Binder mutations against an Oscillospiraceae immunity protein

The target is an Immunity MXAN-0049 protein domain-containing protein from Oscillospiraceae, or possibly one domain of it. Its binding site spans helices, strands and loops, mixing aromatic side chains with charges of both signs. All structures and binding effects described here are predicted by computation, and none is measured experimentally.

Target sequence: MKLYQLWPDHAYRAFETKEKDEYKIFSFRGAPISDWTDVTLYPSMHRTEIGKETGDVLPVDISAVVVNERCFNIIKPYIQDAVQVLSAKSKKQKLFALNVTAVRDCLDCENSKLKHFSSSGRIMRIEKYAFHREMLSNAFIFKIPEEVHTHPYVTDGFKNLMEQNGIKGFKFVLVWQDE

Starting minibinder, 70 residues: MTATEKIVKLLFEDVELSPKQKGIAKVAIRRRLYRLIGSSSEDAIDNVILDESILEKLYFEALEAIEEIQ

The binder meets the site mainly through helix 2, near target Glu22 and Tyr23, and helix 4, which runs from target Phe117 to Trp7. Each candidate carries one mutation of the working design, meaning the best design so far, and is compared with it.

1. Problem: S53D replaces a serine in binder helix 4 with an acidic residue. How does the candidate rank? Solution: It ranks higher and becomes the working design. Ser53 rests against target His149. Asp53 keeps that contact and adds salt bridges to target Arg29 and Arg122, although binder Glu52 loses its own bridge to Arg122. A negative charge probably suits this spot because of the neighbouring arginines.

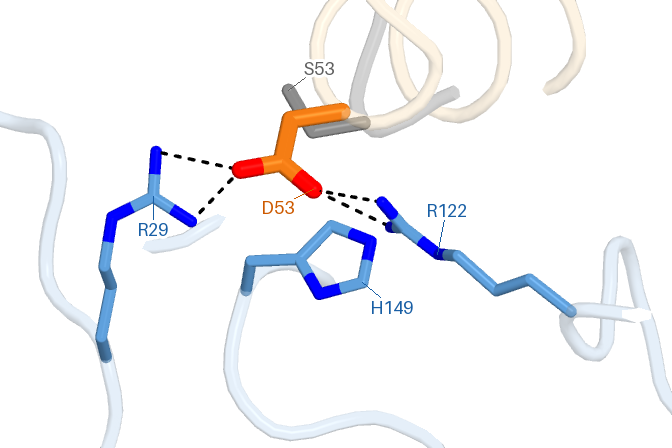
S53D beside target Arg29, Arg122 and His149, with the old side chain gray, the new one orange and target residues blue. Only one of the repeated predictions is pictured each time, with dashes for its possible hydrogen bonds; the description keeps to bonds found in a majority of the models.

2. Problem: F60A trims an aromatic side chain in helix 4 to a methyl group. What happens to predicted affinity? Solution: Predicted affinity falls, so Phe60 stays. Its ring nestles among target Trp7, Ile62, Thr150 and His151, whereas alanine reaches only Trp7. Binder Glu61 picks up contact with Ile62, but this apparently cannot replace the ring's broad surface.

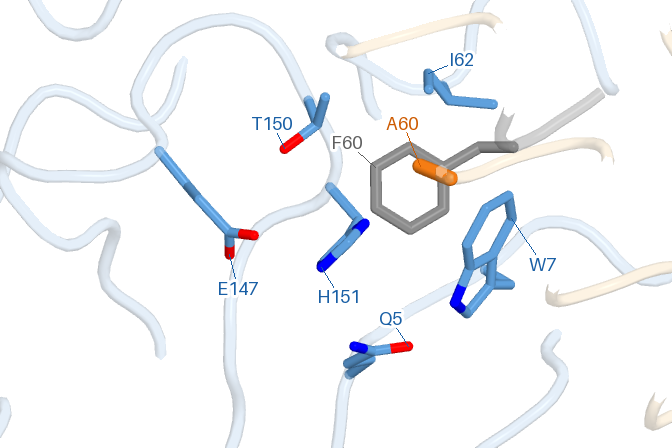
F60A among target Trp7, Ile62, Thr150 and His151.

3. Problem: D53Q exchanges the new aspartate for a longer, neutral amide. How does the modelled interaction respond? Solution: The modelled interaction gets much weaker, and Asp53 is kept. Gln53 touches target His149 and hydrogen-bonds to it, but the salt bridges to target Arg29 and Arg122 disappear. Both serine and glutamine trail aspartate, which suggests that charge matters here beyond polarity alone.

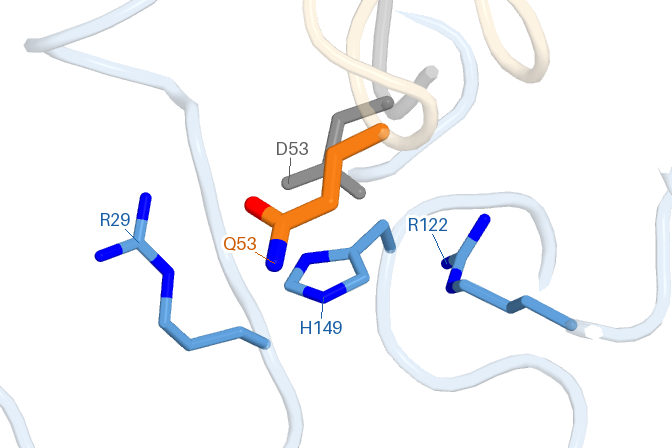
D53Q with target Arg29, Arg122 and His149.

4. Problem: K57R swaps one basic residue for another in helix 4. Where does this candidate rank? Solution: It ranks lower, leaving Lys57 in place. Both residues form a salt bridge with target Asp61 and touch target Ile62, but only lysine also lies against target Tyr23. Nearby, binder Asp53 loses contact with target His149. Arginine's broader tip may fit less well despite carrying the same charge.

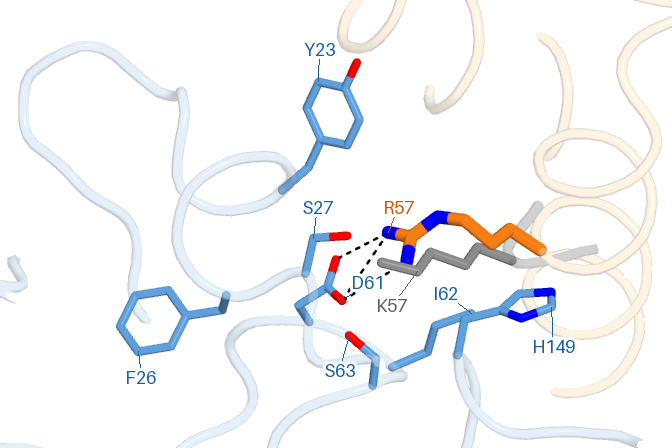
K57R near target Tyr23, Asp61, Ile62 and His149.

5. Problem: K57W puts a large aromatic ring at the same position. What is the effect? Solution: The candidate is predicted to bind far more weakly and is set aside. Trp57 leans on target Phe26 and Asp61, giving up lysine's salt bridge and its contacts with Tyr23 and Ile62. Since arginine costs less, both positive charge and a slender shape seem to count.

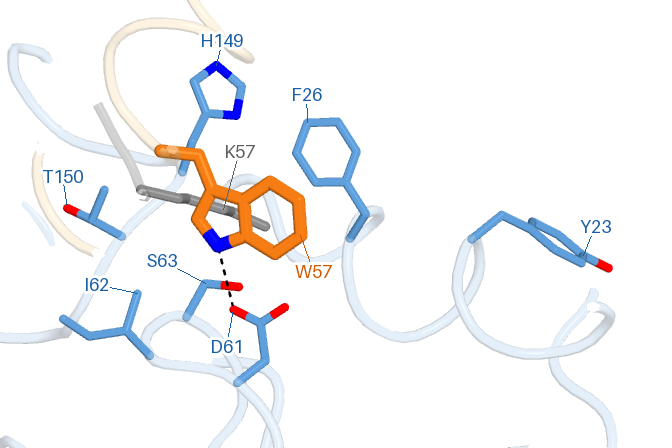
K57W near target Tyr23, Phe26, Asp61 and Ile62.

6. Problem: L11F enlarges a hydrophobic residue in binder helix 1. Does predicted affinity change? Solution: Predicted affinity falls, and Leu11 remains. Either residue hydrogen-bonds to target Arg125 through its backbone, so the ring adds no contact of its own. Elsewhere, binder Leu10 gains contact with target Met124, while binder Tyr34 parts from target Lys20. These shifts do not clearly explain the result.

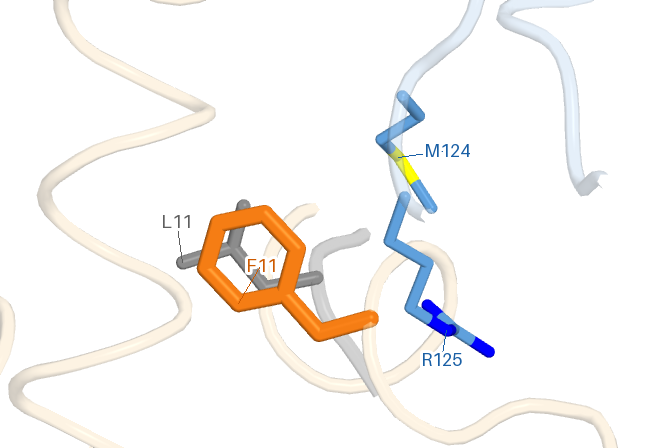
L11F beside target Met124 and Arg125.

7. Problem: E68R reverses a charge near the end of helix 4. How does the candidate fare? Solution: It ranks lower, so the working design keeps Glu68. The glutamate touches target His10 and forms a salt bridge with target Lys52. Arginine stays against His10 and adds a hydrogen bond there, but cannot pair with a lysine. Losing that pair is a plausible cause, as is binder Lys57 losing contact with target Ile62.

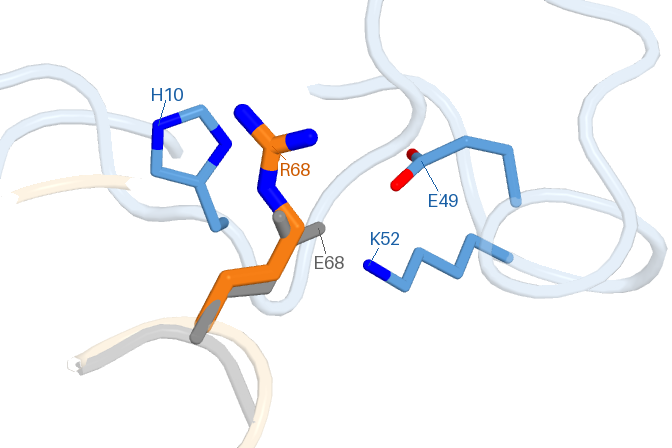
E68R with target His10, Glu49 and Lys52, the old binder superimposed on the new pose.

8. Problem: R32G removes a side chain from binder helix 2. What follows? Solution: The modelled interaction gets weaker, and the mutation is dropped. In the working design, Arg32 forms a salt bridge with target Glu22 and lies along target Tyr23. Glycine makes no lasting contact with the target, and its flexibility may also loosen the helix.

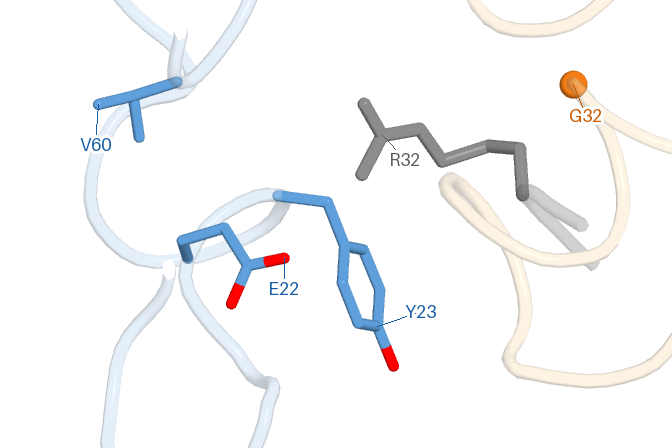
R32G near target Glu22, Tyr23 and Val60.

9. Problem: F60S places a small polar residue in helix 4. How does it compare with the working design? Solution: It ranks far lower, and Phe60 is retained. Serine only grazes target Trp7, Ile62, Thr150 and His151, the residues that surround the phenylalanine ring. Taken with alanine, this points to a need for nonpolar bulk. A hydroxyl without a good partner may account for the extra cost.

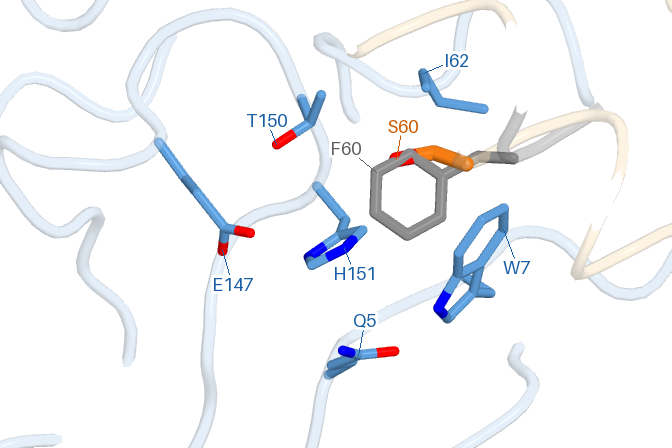
F60S among target Trp7, Ile62, Thr150 and His151.

10. Problem: R32I brings a branched hydrophobic residue into helix 2. Which way does predicted affinity move? Solution: Predicted affinity falls sharply, so Arg32 stays. Like glycine, isoleucine loses the contacts with target Glu22 and Tyr23 and finds no stable replacement. Arginine's reach and charge therefore appear useful, though the contacts do not explain why isoleucine costs more than glycine.

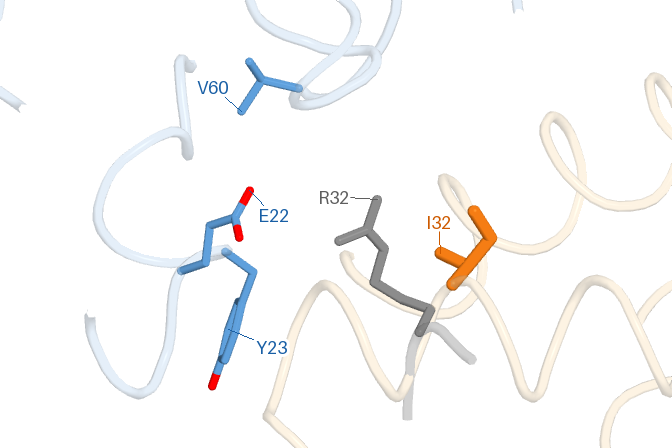
R32I near target Glu22, Tyr23 and Val60.

11. Problem: E56Q turns an acid in helix 4 into an amide of similar size. What is the outcome? Solution: The candidate is predicted to bind more tightly and becomes the working design, with Asp53 retained. Glu56 pairs with target Arg122 and touches Thr150, but also sits near the negative charge of target Glu147. Gln56 hydrogen-bonds to Arg122 and to the target backbone at Ile123 and Glu146, and rests on target Phe117. The amide probably helps by easing repulsion and donating hydrogen bonds that a carboxylate cannot.

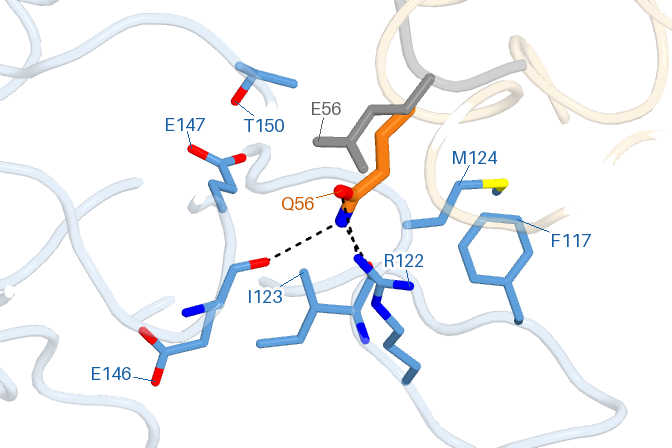
E56Q with target Phe117, Arg122, Ile123, Glu146 and Glu147.

12. Problem: L36I moves the branch point of a hydrophobic side chain in helix 2. Does the ranking change? Solution: The candidate ranks higher, and Ile36 joins Asp53 and Gln56 in the working design. Both isomers sit against target Tyr23, so the visible differences lie nearby. Binder Arg31 gains a hydrogen bond to target Ser44 and contact with target Glu49, while binder Arg32 trades a salt bridge with target Asp61 for one with Glu22. The new shape may seat helix 2 more favorably.

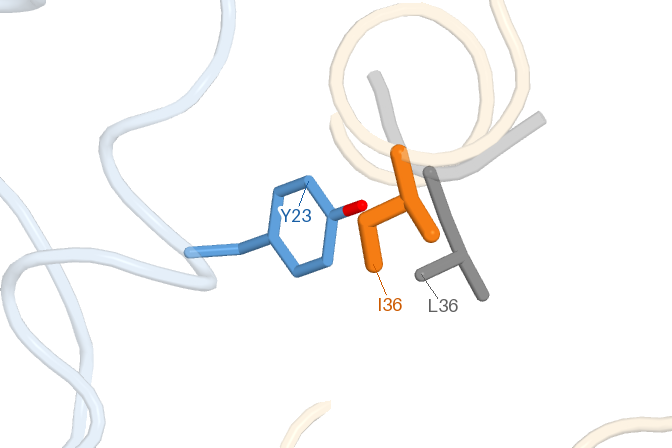
L36I beside target Tyr23.

13. Problem: R35Q replaces a basic residue in helix 2 with a neutral one. What does this do to the modelled interaction? Solution: The modelled interaction gets weaker, and Arg35 is kept. The arginine forms salt bridges with target Glu16 and Glu22, hydrogen-bonds to the target backbone at Thr17 and touches target Lys20. Glutamine instead hydrogen-bonds to Glu22 and, through its own backbone, to target Tyr23. Binder Arg31 also lets go of target Ser44, Thr48 and Glu49. Neutral bonds seem a poor substitute for charge pairing at this acidic patch.

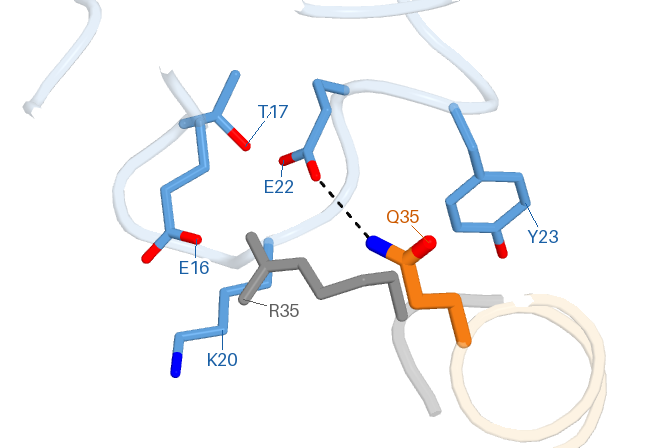
R35Q with target Glu16, Thr17, Lys20, Glu22 and Tyr23.

14. Problem: Y59D exchanges an aromatic residue in helix 4 for a short acid. How does the candidate rank? Solution: It ranks far lower, so Tyr59 stays. The tyrosine lies against target Arg125, and aspartate forms a salt bridge with that same residue. Meanwhile, binder Glu13 loses its backbone hydrogen bond to Arg125 and its close fit against target Lys115. The ring's broad contact is probably worth more here than the new charge pair.

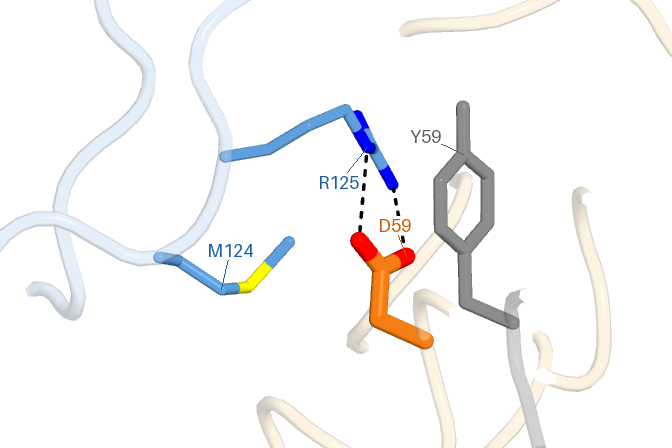
Y59D beside target Met124 and Arg125.

15. Problem: Y34R puts a basic residue in place of a tyrosine in helix 2. What is the predicted effect? Solution: The candidate is predicted to bind more weakly, and Tyr34 remains. Tyrosine rests against target Lys20, whereas arginine holds no consistent contact with the target. An aromatic ring can accommodate a lysine's chain and charge, while another positive group is likely to be repelled.

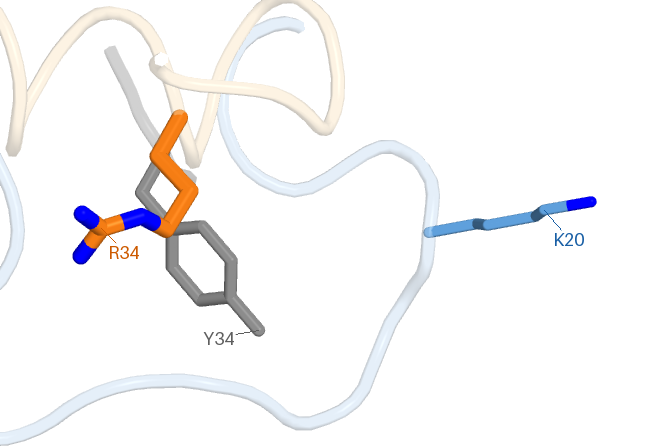
Y34R beside target Lys20.

The best design overall is candidate 12, carrying L36I, S53D and E56Q. It ranks far higher than the starting design, and its interface is predicted with confidence.

Final sequence: MTATEKIVKLLFEDVELSPKQKGIAKVAIRRRLYRIIGSSSEDAIDNVILDEDILQKLYFEALEAIEEIQ

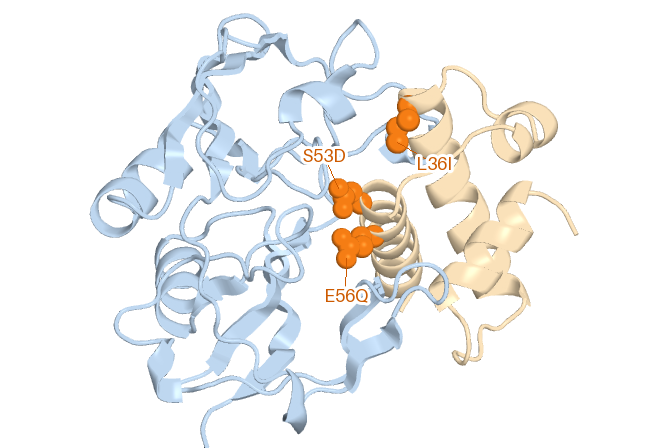
The whole final complex, with the target pale blue, the binder pale orange and the side chains changed by L36I, S53D and E56Q as orange spheres.

Against this target, the predictions favor a binder that combines aromatic surfaces with charges matched to their surroundings. In helix 4, they favor phenylalanine at position 60 against target Ile62, Thr150 and His151, and tyrosine at 59 against target Arg125. Around these rings, they prefer an acid at 53 near target Arg122, a neutral amide at 56 to bond with the target backbone, lysine at 57 for target Asp61, and glutamate over arginine at 68.

In helix 2, the predictions favor arginines at 32 and 35 facing the acidic patch around target Glu22, tyrosine at 34 beside target Lys20, and isoleucine at 36 against target Tyr23. In helix 1, leucine is preferred to phenylalanine at 11. The changes they most disfavor are small polar or acidic replacements for the rings at 59 and 60, and the loss of charge at 32, 53 or 57.